Researcher: The target is a bacterial DUF5615 domain-containing protein: MRLLFDQNLPPRLVTTLVTMYPGSVHVSMVGFDRAADRLVSDYACDHGYIVVTKDADFTELALASGSGLKVVWLRLGNCTTSKIEMVLRDCREAISRLGEDPDARVLSLE

The starting nanobody, numbered sequentially along its chain, is: QVQLQESGGGLVQPGGSLRLSCAASGFDSENGVGGWFRQAPGKEREFVAASVFLVGITNYADSVKGRFTISTDNAKNTVYLQMNSLNSGDTAVYYCAAGDLDDGFGDKESYYAYWGQGTQVTVSS

This is the structural model for those sequences.
């Protein structure tokens, strides 16, 4: 299970979650820290990442016809890195099901 | 107190190799970035390479790609720079740098809170 953390999430999630989500990256680590959402989406699909974001715009891309994009949408508001980390740990099974189900596109977490 | 200490610099012939080491005592490498910069006489200090300690994601300046390899030993809090196929353009003082991943990853000096004193690398023709 490999995650791609969008620009608005702390890059340290890559290292703090390494045992549960090995091979995950932040957009800044692959040169997309200022890229348009569509380019990030294409990269995620091409490389088998699930995008993790606080931004509803990625959910629109994931629900678009013909999209292979999968998104974890964090509806946590103004929260700490520790809160984000806890949610992603607690919901690993749900995130795994998102990744495995060919018809599932968006998982909202709060 | 964080202290960075470089070693391994010296004089080498063109085409030769050197390995630089940087011990980062007191540095918390769990969310850390280690990097190398260099400064040739009369030039601005420039980025060479960076690595995320725990996961080993790397970034290289174009001028060193394929010749230099950055690596880390997380147990020793140490970052390395293996330099191969050296040429006269590589002559510089090499500085180790360290910072927090959340402050940035890559080629900007402002990403790194801690700096070593530098080690001289001289490639003689």
């Amino acid at each position: 299970m490999r995650l791609l953390f969008d620009q608005n999430l702390p890059p340290r999630l890559v290292t703090t979650l390494v045992t549960m989500y090995p091979g995950s990256v932040h957009v800044s680590m692959v040169g997309f820290d200022r890229a348009a959402d569509r380019l990030v989406s294409d990269y995620a699909c091409d490389h088998g990442y699930i995008v993790v974001t606080k931004d509803a715009d990625f959910t629109e891309l994931a629900l678009a016809s013909g999209s292979g994009l999968k998104v974890v949408w964090l509806r946590l508001g103004n929260c700490t890195t520790s809160k984000i980390e806890m949610v992603l740990r607690d919901c690993r099974e749900a995130i795994s099901r998102l990744g495995e189900d060919p018809d599932a596109r968006v998982l909202s977490l709060e | 107190q964080v202290q960075l200490q470089e070693s391994g610099g010296g004089l080498v012939q063109p085409g030769g190799s050197l390995r630089l080491s940087c011990a980062a005592s007191g540095f918390d490498s769990e969310n850390g970035v280690g990097g190398w910069f260099r400064q040739a006489p009369g030039k601005e200090r420039e980025f060479v390479a960076a690595s995320v300690f725990l996961v080993g994601i790397t970034n290289y300046a174009d001028s060193v790609k394929g010749r230099f390899t950055i690596s880390t030993d997380n147990a020793k809090n140490t970052v390395y720079l293996q330099m191969n196929s050296l040429n006269s353009g590589d002559t510089a003082v090499y500085y180790c740098a360290a910072g927090d991943l959340d402050d940035g990853f890559g080629d900007k000096e402002s990403y790194y809170a801690y700096w070593g004193q530098g080690t001289q690398v001289t490639v003689s023709s």

Modeller: All structures and binding effects here are computed predictions, with nothing measured.

Researcher: The first design is N31H/D100Q/K108E. In the binder's CDR1, N31 rests against target R12 and hydrogen-bonds to target T15. In CDR3, D100 forms a salt bridge with that arginine, while K108 has no stable contact. What happens?

Modeller: A large predicted gain makes this the baseline. H31 keeps the hydrogen bond and lies against target R12, T15 and T16. Q100 and E108 make no stable contact, and the salt bridges from binder positions 100 and 102 both disappear. The histidine ring may cover the target helix better, though this design doesn't isolate it.

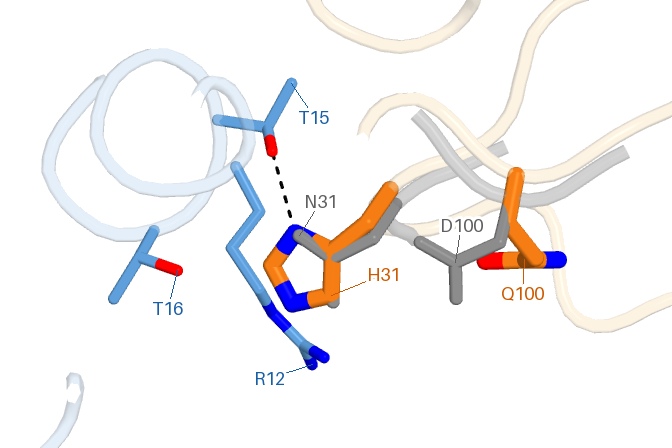
N31H/D100Q beside target R12, T15 and T16, with old side chains gray, new ones orange and target residues blue. Each close-up shows one of several predicted models, with close polar atoms joined by dashes; a bond that most other predictions lack is treated as absent in the text.

Researcher: What about H31N/V55T/F105Y? Besides undoing the histidine, it changes CDR2's V55, which touches target V14, T15 and V18, and CDR3's F105, which touches target M29.

Modeller: It is predicted to impair binding greatly. No reliable pose emerges, so contacts can't explain it. One possibility is that threonine's hydroxyl is poorly suited to the target's valines.

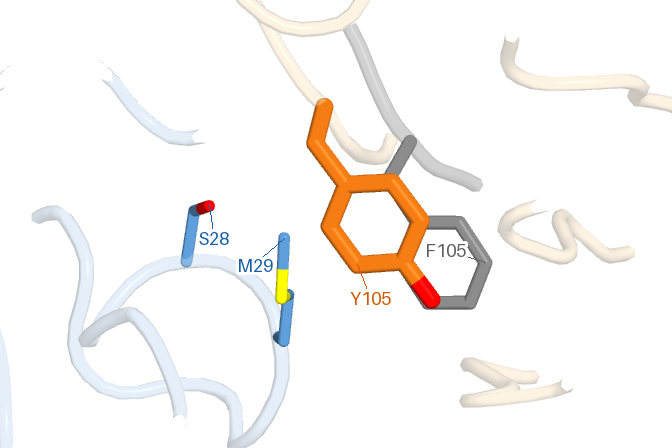
F105Y with target S28 and M29.

Researcher: And H31N/S110E, pairing the same reversion with a mutation at a CDR3 serine that has no steady contact?

Modeller: That gives a predicted loss. N31 keeps the hydrogen bond but stops packing against target T15 and T16, and E110 finds no partner. Binder D102 regains its salt bridge to target R12, apparently too little to replace the ring's packing.

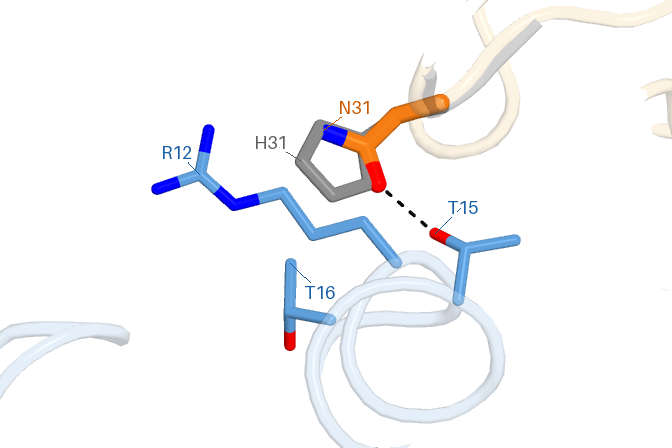
H31N with target R12, T15 and T16.

Researcher: H31R/L101V/D102V changes the histidine and two CDR3 residues. L101 sits against target P11 and M29, while D102 leans on target R12 and hydrogen-bonds to its backbone.

Modeller: The predicted loss is large, with no dependable pose to interpret. Adding a positive charge and removing a negative one near target R12 could be unfavorable, and valine may lack leucine's reach.

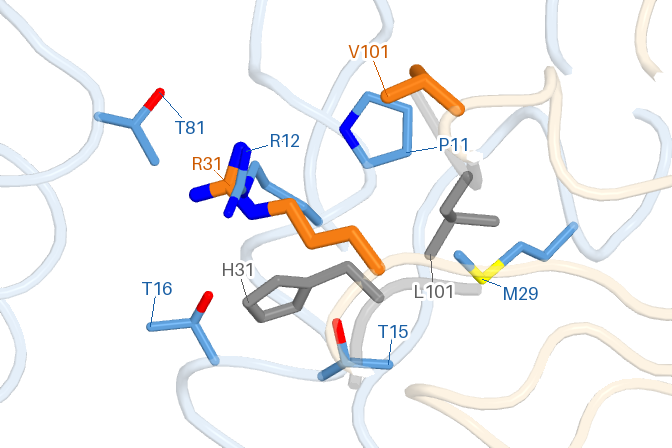
L101V and H31R overlaid on the earlier design's pose, near target P11, R12, T15 and M29.

Researcher: How does V33F/D107Y fare? Neither binder V33 in CDR1 nor D107 in CDR3 touches the target consistently.

Modeller: It is predicted to improve binding and becomes the baseline. F33 has no stable contact, and Y107 only grazes target G31. Elsewhere, binder L101 gains target T15, binder F105 gains target S28, and binder D102 trades its backbone hydrogen bond for a salt bridge with target R12. Binder V55 loses its packing on target V14 and T15. The benefit may therefore be indirect, through the way the loops settle.

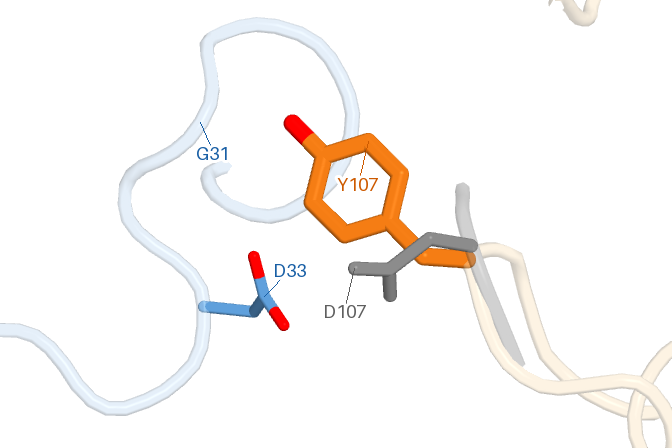
D107Y near target G31 and D33, with the old binder overlaid on the new pose.

Researcher: Next is D102W/E108D. D102 packs and pairs with target R12, whereas E108 has no steady partner.

Modeller: Here there is a large predicted loss, and the binder can't be placed with confidence. Tryptophan can't form the salt bridge and may be too bulky, but no contacts confirm that explanation.

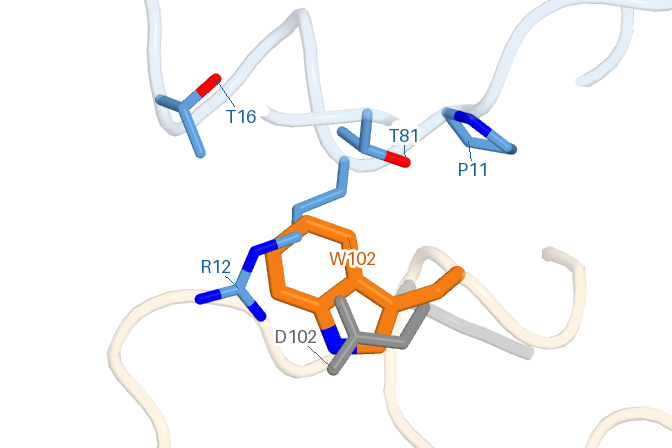
D102W overlaid on the earlier design's pose, near target P11, R12, T16 and T81.

Researcher: In CDR2, V52 lightly touches target T15 and M29, and L54 rests on that threonine. What does V52L/L54K do?

Modeller: It is predicted to impair binding sharply. L52 packs against target M29, but K54 only skims target T15 and V18. Binder D102 and F105 also lose their packing on target R12 and S28, respectively. A charged, flexible lysine probably covers the threonine less well than leucine.

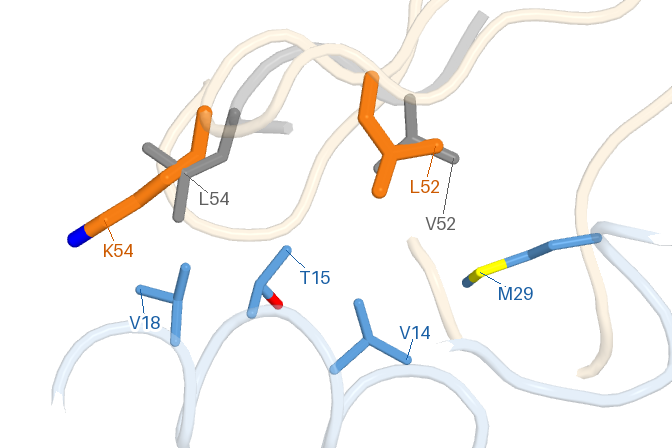
V52L/L54K with target V14, T15, V18 and M29.

Researcher: F53L/N59L is also in CDR2. F53 has no stable contact, and N59 brushes target S28 and M29.

Modeller: This pair brings a predicted gain and joins the baseline. L53 still has no steady partner, while L59 lightly touches target S28, M29 and G31. Leucine may suit the methionine's surroundings better than asparagine, but such faint contacts don't really explain the result.

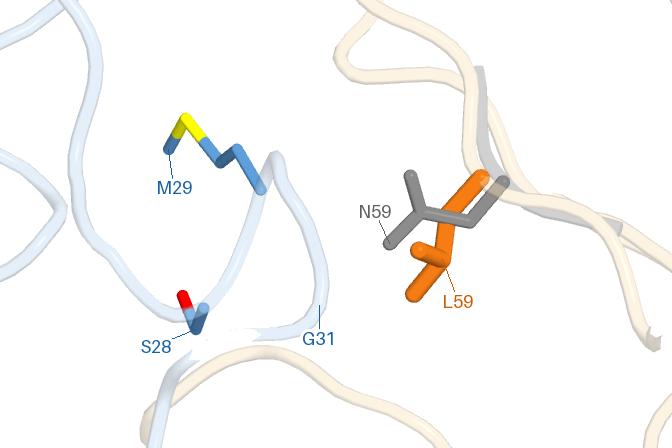
N59L with target S28, M29 and G31.

Researcher: What about G104R/Y111L in CDR3? G104 just reaches target P11, and Y111 just reaches target D33.

Modeller: It is predicted to impair binding. R104 still only grazes the proline, and L111 has no stable contact. Binder F105 gains target P11, while binder D102 stops packing against target R12. Replacing a flexible glycine may reshape the loop unfavorably.

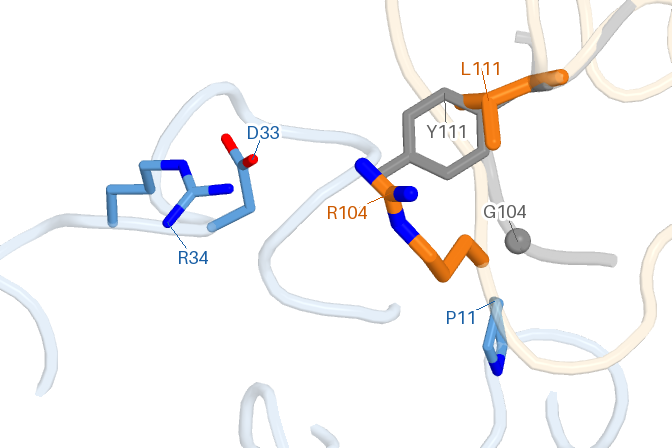
G104R/Y111L with target P11, D33 and R34.

Researcher: L101F/Y111W enlarges two side chains. L101 now contacts target P11, R12, T15 and M29, and Y111 has its faint contact with target D33.

Modeller: The result is a large predicted loss without a trustworthy pose. Leucine fits among several target residues, so a rigid ring might crowd them, although the tryptophan could also contribute.

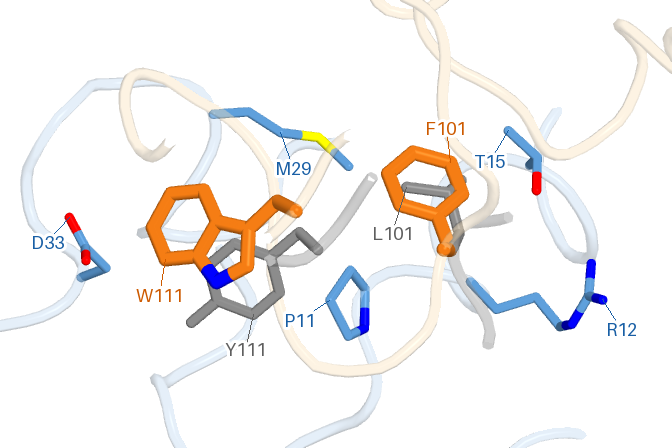
L101F/Y111W overlaid on the earlier design's pose, near target P11, R12, T15, M29 and D33.

Researcher: And H31N/I57F/F105Y? H31 covers target R12, T15 and T16, CDR2's I57 touches target M29, and F105 lies against target S28 and M29.

Modeller: Together they are predicted to impair binding greatly. F57 adds target S24 and V25, Y105 keeps the same partners, and N31 retains only its hydrogen bond to target T15. The added contacts apparently don't offset the lost helix packing, and either new aromatic residue could carry its own cost.

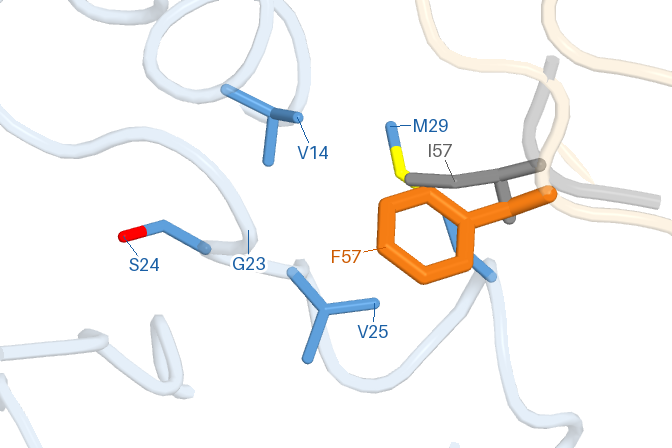
I57F with target S24, V25 and M29.

Researcher: H31N/F33Y/F105Y repeats two of those mutations and adds a hydroxyl to binder F33, which has no steady contact.

Modeller: Again the predicted loss is large. N31 keeps just the hydrogen bond, Y33 finds no partner, and Y105 stays on target S28 and M29. The missing histidine ring is a likely factor, and the added hydroxyls might be costly to bury.

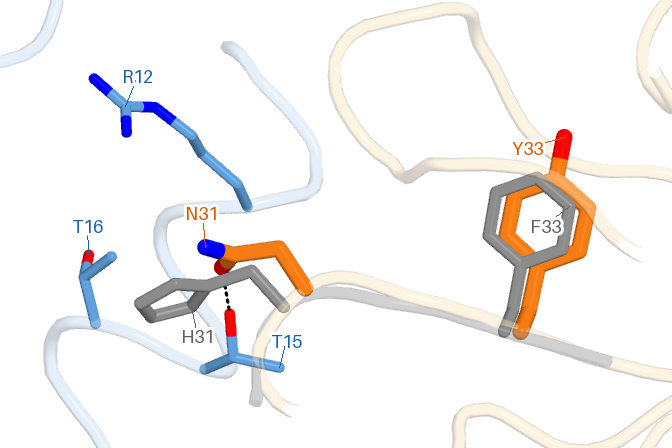
H31N and F33Y with target R12, T15 and T16.

Researcher: How about V55T/I57V/G104F? V55 rests on target V18, I57 on target M29, and G104 grazes target P11.

Modeller: A large predicted loss follows. T55 only skims target V14, T15 and V18, although binder L54 picks up the last of these. V57 keeps the methionine, and F104 still hardly touches the proline. Weaker nonpolar packing at binder position 55 is plausible, as is a cost from replacing the glycine.

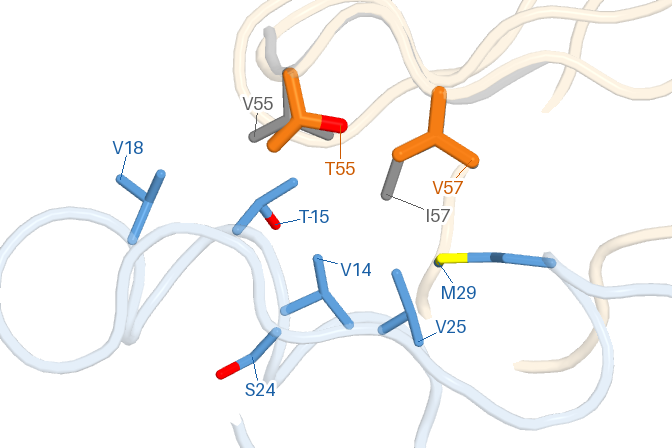
I57V and V55T with target V14, T15, V18 and M29.

Researcher: H31G/L54I removes the side chain lying across target R12, T15 and T16, and changes the branching of the leucine on target T15.

Modeller: This is predicted to impair binding severely. G31 makes only a glancing contact with target T15, and I54 has no stable contact. Binder L101 also leaves that threonine, though binder V55 gains it. Shape seems to matter here, since isoleucine is about as hydrophobic as leucine, but the glycine confounds the comparison.

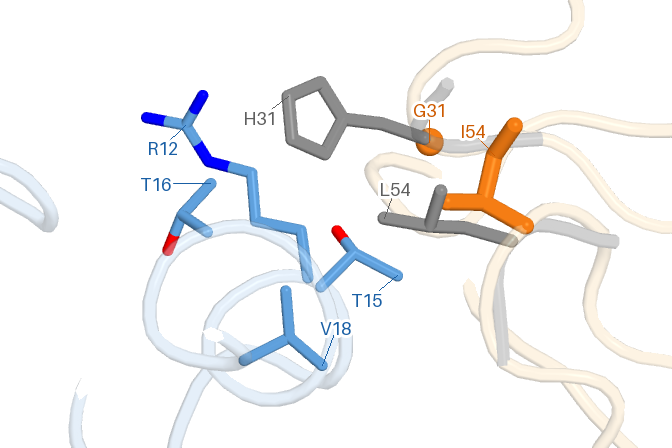
H31G/L54I with target R12, T15, T16 and V18.

Researcher: What does H31N/V52I do? H31 has those same helix contacts, and in this baseline V52 packs against target M29.

Modeller: It produces a large predicted loss. N31 holds only its hydrogen bond. I52 keeps the methionine, but binder L101 loses target P11 and M29. The extra bulk may displace that leucine, compounding the absence of the histidine.

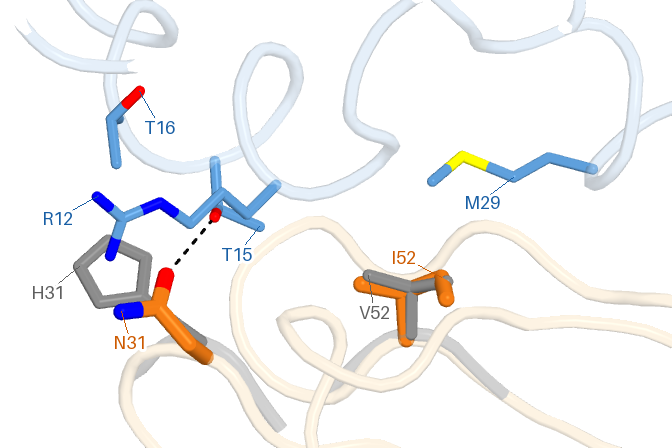
H31N/V52I with target R12, T15, T16 and M29.

Researcher: H31T/L54S puts small hydroxyl side chains at two binder positions that both pack against target T15.

Modeller: The pair is predicted to impair binding substantially. T31 has no steady contact, and S54 only brushes target T15. Binder V55 gains that threonine, but binder L101 loses both it and target P11. Small polar residues probably leave too much of the helix uncovered.

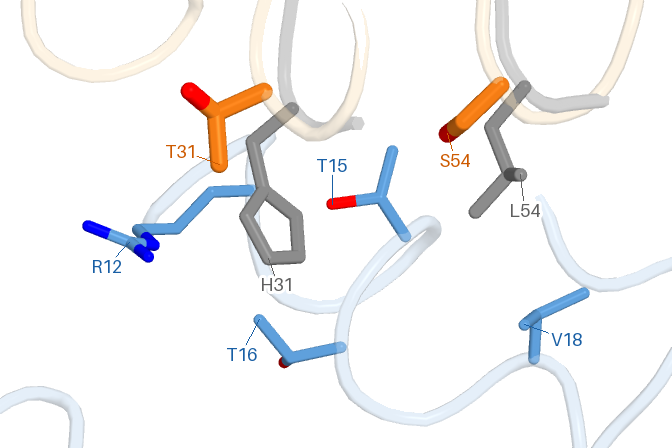
H31T/L54S with target R12, T15, T16 and V18.

Researcher: And D102G/Y111L? D102 packs against target R12 and forms the salt bridge, while Y111 lightly touches target D33.

Modeller: The predicted loss is large, and the binder adopts a different pose. G102 makes backbone hydrogen bonds with target R2 and Y49, and L111 rests on target G23. The aspartate may help hold the original orientation, and the new contacts don't appear to compensate.

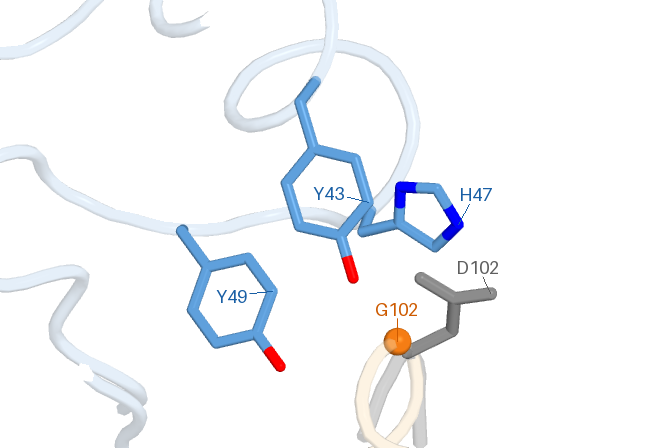
D102G near target Y43, H47 and Y49, with the old binder overlaid on the new pose.

Researcher: Which design is best overall?

Modeller: The baseline carrying N31H/V33F/F53L/N59L/D100Q/D107Y/K108E shows a large predicted gain over the start and has a confidently modelled interface. Its sequence is: QVQLQESGGGLVQPGGSLRLSCAASGFDSEHGFGGWFRQAPGKEREFVAASVLLVGITLYADSVKGRFTISTDNAKNTVYLQMNSLNSGDTAVYYCAAGQLDDGFGYEESYYAYWGQGTQVTVSS

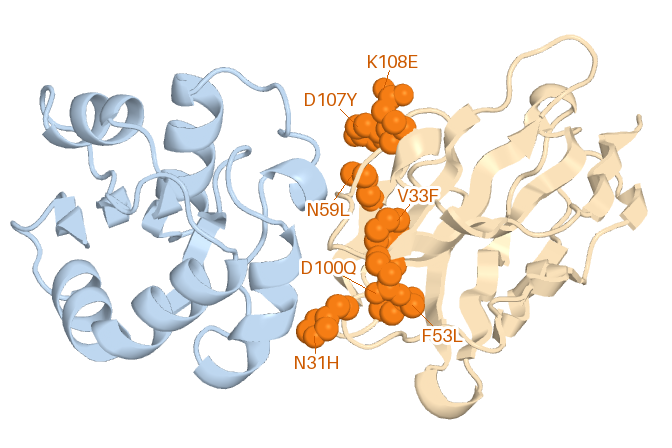
The whole final complex, with the target pale blue, the binder pale orange and side chains that differ from the start as orange spheres.

Researcher: So what does this target want from a binder?

Modeller: The predictions favor close, mostly nonpolar packing over target P11, R12, T15, V18 and M29, supported by polar contacts. At binder position 31 they favor histidine, which covers target R12, T15 and T16 while hydrogen-bonding to T15. At binder position 102 they favor aspartate facing target R12, although that salt bridge alone doesn't ensure a predicted gain.

The remaining contacts come from fitted hydrophobic side chains: binder L54 on target T15, binder V55 on target V18, and binder V52, I57, L101 and F105 around target M29, with that leucine also reaching across to the helix bearing R12.

The predictions disfavor replacing binder H31 or D102, putting polar or charged residues at 54 or 55, resizing 52, 57 or 101, and adding bulk at 104 or a hydroxyl at 105. Designs replacing binder Y111 also fare worse. Because every design combines mutations, each of these single-position preferences remains an inference.